User: The target is the ADP-ribose pyrophosphatase YjhB, a NUDIX family protein from Nocardia, and the starting design is a 63-residue minibinder.

Target: MSEQHFRAHALLIRAGKVLLHRVPDRGDVWEIPGGSVAPDETPAEVARREVTAETGLDVLVADELTHFVDSAGDTHTITFGCFENEVHPEADPTPADFQWMSYEQATHLPLAWHVRKTLEHADALGMLS

Starting design: SFEELSKEEKEKVIQKIIVKGWKLLQKIQEDMKKAGFSEEERRATRKRISREIYKLYKELRAL

The predicted pose of the binder on its target:
């Protein structure tokens, strides 16, 4: 029997920029917050939890942007649009290992494959600058 | 007026509008659940309204 695995991620958008972090352990690719979804969780709950755990930011999880399934059909990668609940230009608790990037800046980075595809979709929706 | 704002100022105003839209959708989802709407009905409503929010976001950023 095939076991299904879910991962949930959050594309956090602030004023048209996206929050990315570099993951040295994986060949310096840039990623978005996320994690594995346990059977008793929803992907949206995981996305919200992982953003807050990784960044300390208080966020709202919007609807699903992308849902990819690997070629074996076993692993699902789901990404939600995400926004800070309050826009505070003077307050920036963003950890130093995270960067806010425009779409143009992000496209020049070595991105995880699901991140690149999700950014292309979000840009097509008019969400990025 | 909105057109006189800098690009950065415009984006902040747009984000405030969009966040209010998403918060309203969350409230609608909660109210529908309390009213006994099925998961299918709630999902359909969420998808429809989400599309309108994204469309509004795109339109506002084009101004």
């Amino acid at each position: 029997m095939s076991e299904q695995h879910f991962r949930a991620h959050a594309l956090l958008i602030r004023a048209g920029k996206v929050l990315l972090h570099r993951v040295p352990d994986r060949g310096d690719v840039w990623e978005i917050p996320g994690g594995s979804v346990a059977p008793d969780e929803t992907p949206a709950e995981v996305a919200r939890r992982e953003v807050t755990a990784e960044t300390g930011l208080d966020v709202l999880v919007a609807d699903e942007l992308t849902h990819f399934v690997d070629s074996a059909g076993d692993t699902h990668t789901i990404t939600f649009g995400c926004f800070e609940n309050e826009v505070h230009p003077e307050a920036d608790p963003t950890p130093a290992d995270f960067q806010w990037m425009s779409y143009e800046q992000a496209t020049h980075l070595p991105l995880a494959w699901h991140v690149r595809k999700t950014l292309e979709h979000a840009d097509a929706l008019g969400m990025l600058s | 007026s909105f057109e006189e704002l800098s690009k950065e100022e415009k984006e902040k105003v747009i984000q405030k509008i969009i966040v209010k839209g998403w918060k309203l959708l969350q409230k609608i989802q909660e109210d529908m659940k309390k009213a006994g709407f099925s998961e299918e009905e709630r999902r359909a409503t969420r998808k429809r309204i989400s599309r309108e929010i994204y469309k509004l976001y795109k339109e506002l950023r084009a101004l």

How does the design sit on the target?

Reply: It lays two helices across a patch of strands and loops. On the first helix, Glu11 rests against target Ala15, Lys12 and Gln15 against target Val87, and Ile18 against target Phe83. Binder Trp22 covers target Leu60, Ala62, Asp63 and Phe83, with binder Lys23 and Gln26 also meeting that leucine.

On the second helix, Arg46 forms a salt bridge and Ser50 a hydrogen bond with target Asp63. Binder Tyr54 lies against target Leu65, Leu125 and Met127, Tyr57 against target Met127, and Lys58 against target Gly126.

All structures and outcomes here are a model's predictions, and real binding may differ.

User: What happens with phenylalanine in place of Trp22 and aspartate in place of Lys23 in the binder?

Reply: The result is a far poorer predicted binder. It cannot be placed reliably on the target, so its contacts are unknown. A smaller ring and a short acidic side chain may cover target Leu60 less well, but neither mutation can be blamed alone.

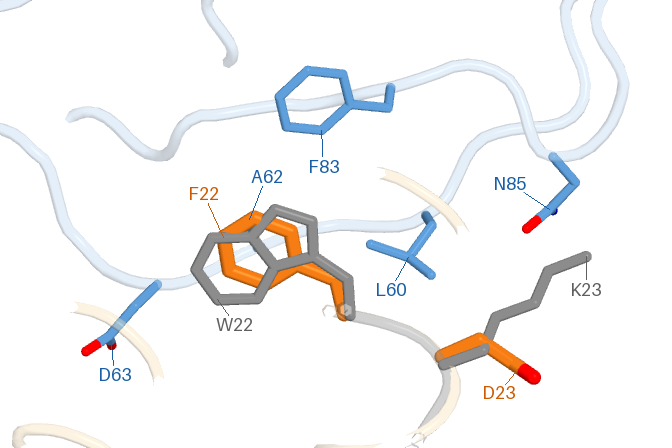
Phenylalanine in place of Trp22 and aspartate in place of Lys23, laid onto the earlier pose, with old side chains gray, new ones orange, and target residues including Leu60 and Phe83 blue. These views use one predicted model apiece and draw its polar contacts as dashes; the text follows the consensus of the predictions, so the two can differ.

User: And tyrosine in place of Arg46?

Reply: That is computed to be unfavorable, so the starting design remains the current lead. Tyrosine cannot form the salt bridge to target Asp63, which may be why no dependable binding position emerges.

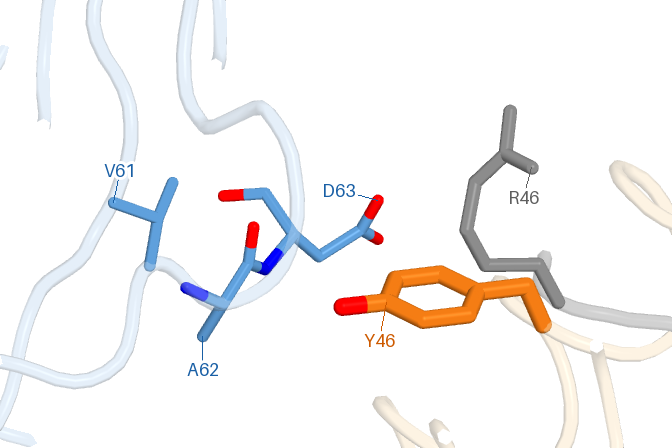
Tyrosine in place of Arg46, with target Val61, Ala62 and Asp63.

User: What about histidine in place of Gln15?

Reply: This is a better predicted binder and becomes the current lead. Histidine keeps the contact with target Val87, adds one with target Phe83, and hydrogen-bonds to the backbone of target Glu84. A ring with polar nitrogens seems to suit a spot where hydrophobic side chains border an accessible backbone.

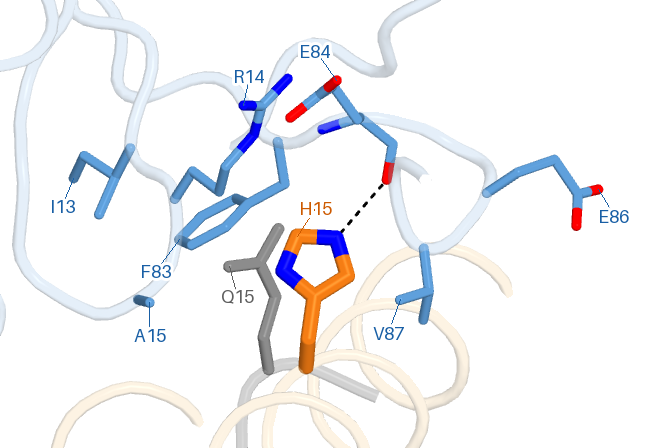
Histidine in place of Gln15, with target Phe83, Glu84 and Val87.

User: The next step puts tyrosine in place of Trp22 and phenylalanine in place of Tyr57. How does it fare?

Reply: The pair is computed to be favorable, and both are carried forward. Binder Tyr22 keeps the tryptophan's contacts and adds a hydrogen bond to target Asp63, while binder Phe57 reaches target Phe83 as well as Met127. Binder Tyr54 also gains a hydrogen bond to target Asp63, and Lys58 one to the backbone of target Ala124. Either the polar bonding or the wider hydrophobic contact could be responsible.

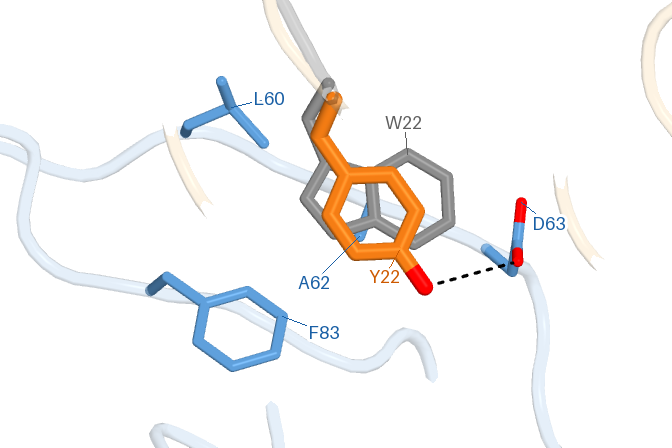
Tyrosine in place of Trp22, with target Leu60, Ala62, Asp63 and Phe83.

User: What about tyrosine in place of Arg46, now with phenylalanine in place of Tyr54?

Reply: Together they give a better predicted binder, the new current lead. By this stage binder Arg46 only grazes target Asp63, whereas Tyr46 lies against it and hydrogen-bonds to the backbone of target Ala62. Binder Phe54 gives up the bond to target Asp63 and picks up target Leu65, and binder Tyr22 loses its own bond to that aspartate.

With no salt bridge left to lose, replacing the arginine may cost less than before, though this step does not separate the two mutations.

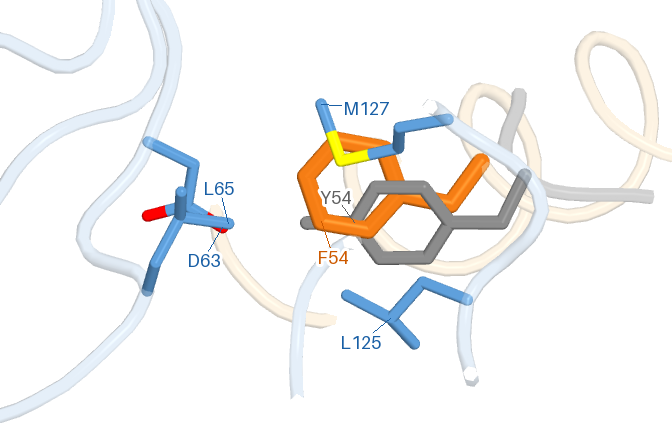
Phenylalanine in place of Tyr54, with target Asp63, Leu65, Leu125 and Met127.

User: And arginine in place of Lys23 with lysine in place of Arg61?

Reply: These are computed to be strongly unfavorable, although both preserve charge. Binder position 23 trades contact with target Leu60 for a hydrogen bond to target Asn85. Binder Lys61 still brushes the target's C-terminal loop but no longer its Ala15 and Gly16, and binder Phe57 leaves target Phe83. The lost hydrophobic contacts may outweigh the new bond.

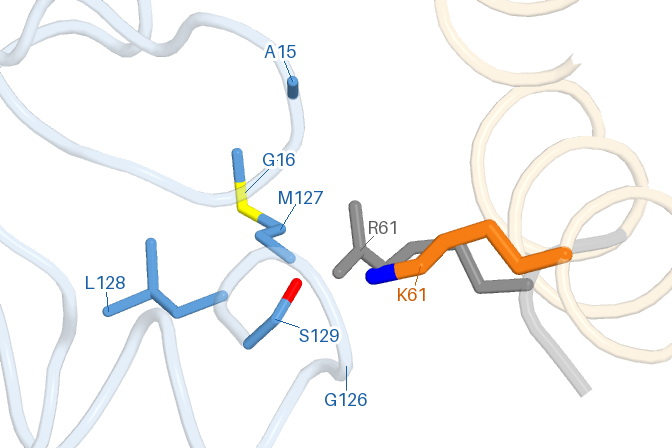
Lysine in place of Arg61, with target Ala15, Gly16 and Gly126 through Ser129.

User: What does histidine in place of Ser50 do?

Reply: It makes a much poorer predicted binder. The serine hydrogen-bonds to target Asp63, while histidine finds no lasting partner. Binder Tyr46 loses its backbone bond, and Phe54 parts from target Leu65 and Leu125, suggesting that extra bulk here disturbs how the second helix sits.

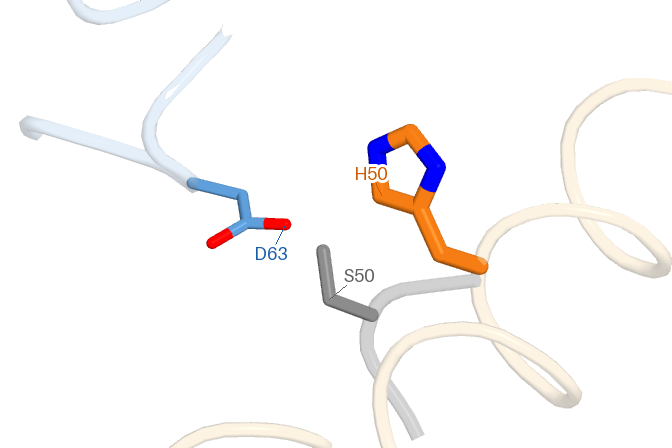
Histidine in place of Ser50, with target Asp63.

User: How about asparagine in place of Arg61?

Reply: This mutation is computed to be unfavorable. Arginine lightly touches target Ala15, Gly16 and Gly126 through Ser129, whereas the shorter asparagine just reaches Gly126. Length may matter, but such faint contacts are a weak explanation.

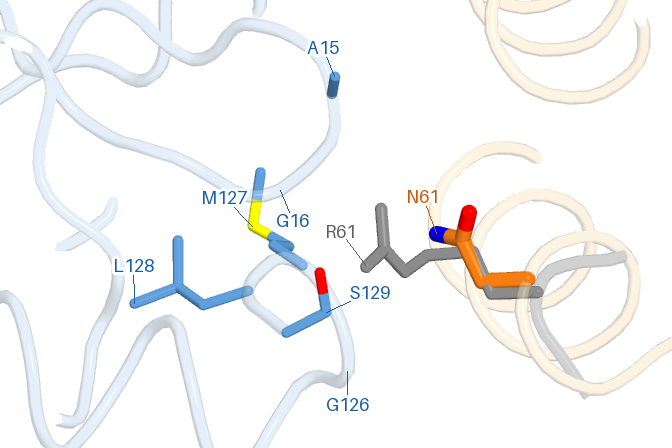
Asparagine in place of Arg61, with target Ala15, Gly16 and Gly126 through Ser129.

User: And valine in place of Ser50 with lysine in place of Arg61?

Reply: That design is a far poorer predicted binder than the current lead. Valine still touches target Asp63 but has no hydroxyl to bond with it, and lysine skims only target Leu128 and Ser129. Binder Tyr46 loses its backbone bond, Phe54 loses target Leu65, and Phe57 loses target Phe83. Either mutation could contribute.

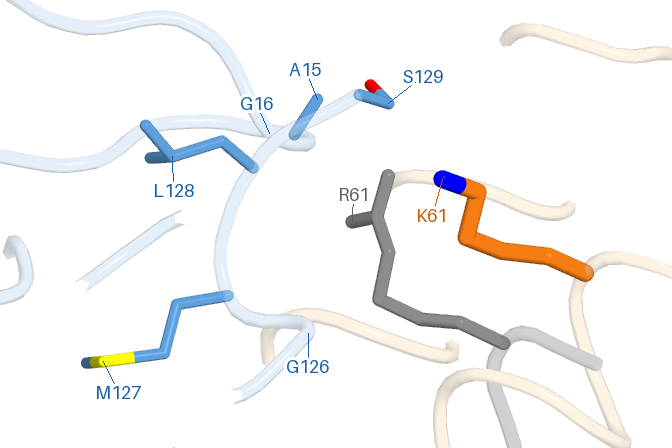
Lysine in place of Arg61, with target Ala15, Gly16 and Gly126 through Ser129.

User: What comes of methionine in place of Glu11?

Reply: It is computed to be highly unfavorable. Glutamate rests against target Ala15, and with methionine the binder has no trustworthy placement. That modest contact does not explain so large an effect.

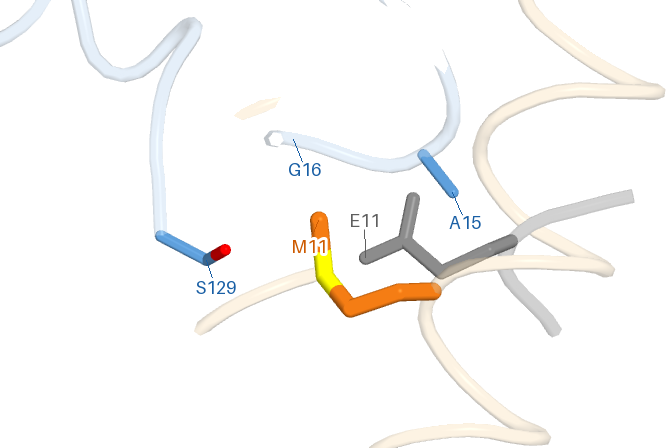
Methionine in place of Glu11, with target Ala15, Gly16 and Ser129.

User: What about isoleucine in place of Glu41 and arginine in place of Lys58?

Reply: The pair is computed to be about neutral and is not kept. Binder position 41 has no stable contact with the target either way, and arginine, like lysine, merely grazes target Ala124, Leu125 and Gly126. Binder Phe54 loses target Leu125 at little apparent cost.

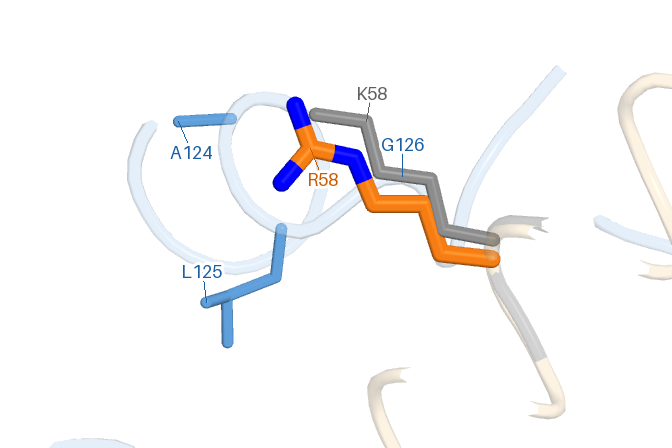
Arginine in place of Lys58, with target Ala124, Leu125 and Gly126.

User: And alanine in place of Phe54?

Reply: This step yields a better predicted binder, which becomes the current lead. Alanine gives up the ring's contacts with target Leu65, Leu125 and Met127. Elsewhere, binder Tyr22 regains target Phe83, Lys23 hydrogen-bonds to target Asn85, and Tyr46 moves its hydrogen bond from target Ala62 to Asp63, which binder Ser50 releases. Removing the ring may let the helices settle in a way that benefits other positions.

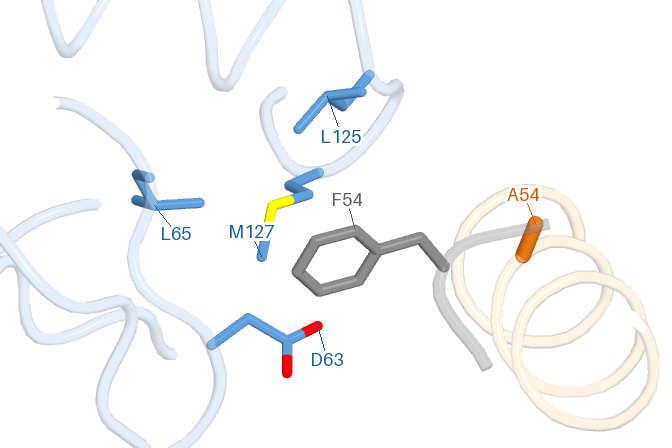
Alanine in place of Phe54, with target Asp63, Leu65, Leu125 and Met127.

User: How do glutamate in place of Lys12 and aspartate in place of Gln26 fare?

Reply: They are computed to be very unfavorable. In the current lead, Lys12 lies against target Val87 and Gln26 hydrogen-bonds to the backbone of target Val61; the variant has no reliable docked arrangement. Added negative charge may be repelled by a site containing target Asp63, Glu84 and Glu86, though each mutation's share is unknown.

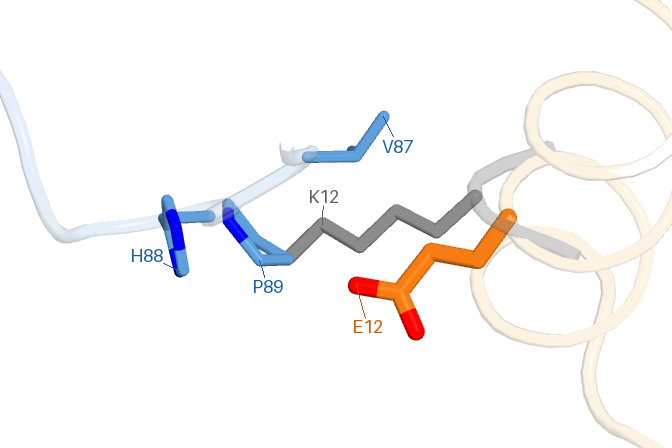
Glutamate in place of Lys12, with target Val87, His88 and Pro89.

User: What about tryptophan in place of Tyr22 and tyrosine in place of Phe57?

Reply: Restoring these starting residues gives a much poorer predicted binder. Binder Tyr22 and Phe57 both touch target Phe83, and without them the binding position becomes uncertain. This agrees with the earlier gain from the pair, again without showing which matters more.

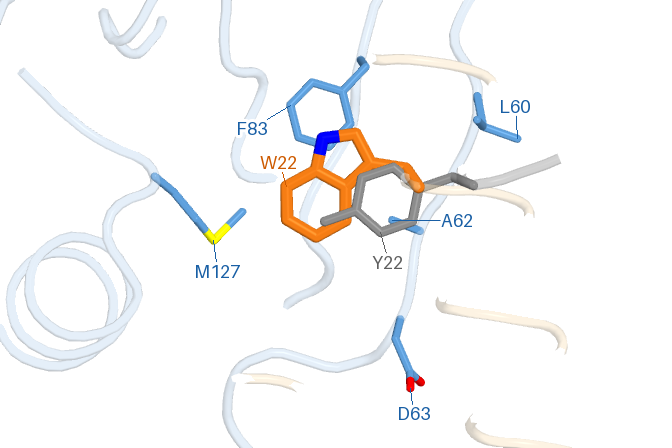
Tryptophan in place of Tyr22, with target Leu60, Ala62, Asp63 and Phe83.

User: And alanine in place of Glu8 with phenylalanine in place of Tyr22?

Reply: The combination is computed to be strongly unfavorable. Alanine drops a faint contact with target Pro89, and the ring at binder position 22 touches target Asp63 instead of Phe83. Binder Lys23 and Tyr46 lose their hydrogen bonds, while Ser50 regains its bond to target Asp63. The Tyr22 hydroxyl might help position the binder, but it has no hydrogen bond to the target in the current lead, and losing Glu8 may matter too.

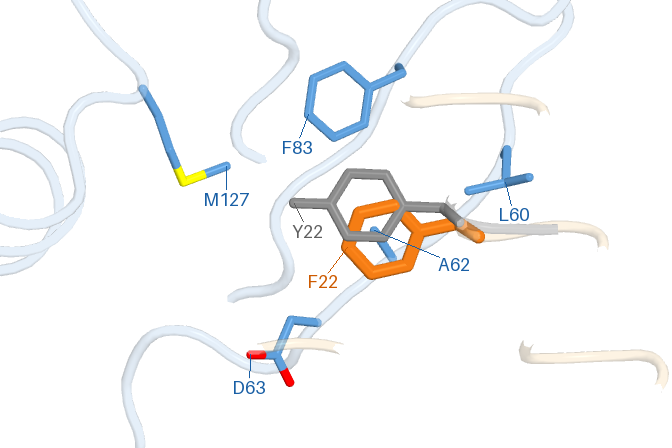
Phenylalanine in place of Tyr22, with target Leu60, Ala62, Asp63 and Phe83.

User: What does asparagine in place of Arg61 do in the current lead?

Reply: Here it is about as good a predicted binder, and the arginine stays. Binder Arg61 now rests on target Gly126 and hydrogen-bonds to its backbone. Asparagine bonds to the backbones of target Gly126 and Leu128 and touches Ser129, which may be why it is tolerated here, unlike earlier when it scarcely reached the loop.

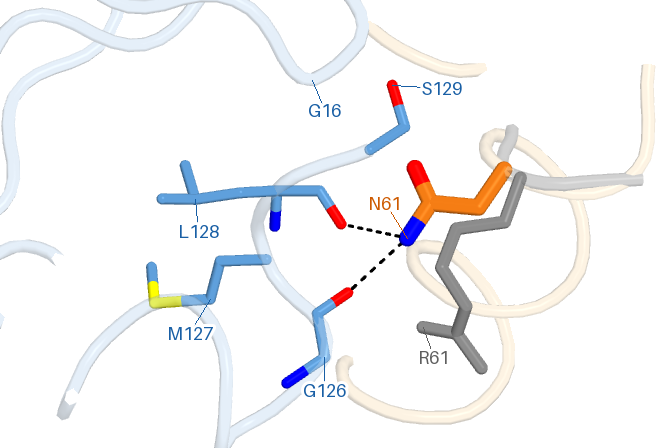
Asparagine in place of Arg61, with target Gly126, Leu128 and Ser129.

User: Which design is best overall?

Reply: The one from the step that puts alanine in place of Phe54. It is a far better predicted binder than the start, with a confidently modelled interface, and carries the new residues His15, Tyr22, Tyr46, Ala54 and Phe57.

Final design: SFEELSKEEKEKVIHKIIVKGYKLLQKIQEDMKKAGFSEEERRATYKRISREIAKLFKELRAL

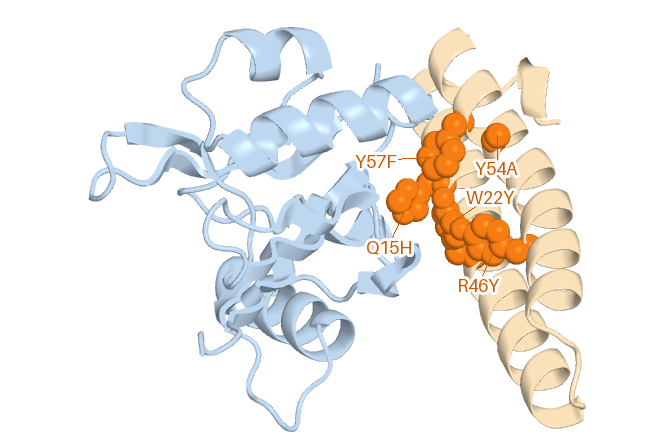
The whole final complex, with the target pale blue, the binder pale orange, and side chains that differ from the start as orange spheres.

User: What does this target want from a binder?

Reply: The predictions favor rings gathered around target Phe83: histidine at binder position 15, which also bonds to the target backbone, and tyrosine at 22 with phenylalanine at 57, supported as a pair, which extend the cover to target Leu60 and Met127.

Around them, the favored design offers hydrogen bonds from Lys23 to target Asn85, from Gln26 and Arg61 to the target backbone, and from Tyr46 to target Asp63, although that tyrosine is unfavorable alone in the starting design. The predictions also favor keeping binder Glu11, and small side chains on the second helix, serine at 50 and alanine at 54.

They argue against histidine at binder position 50 and methionine at 11. On the evidence of paired mutations only, they also disfavor acidic residues at 12, 23 and 26, lysine at 61, and replacing Tyr22 with another aromatic residue.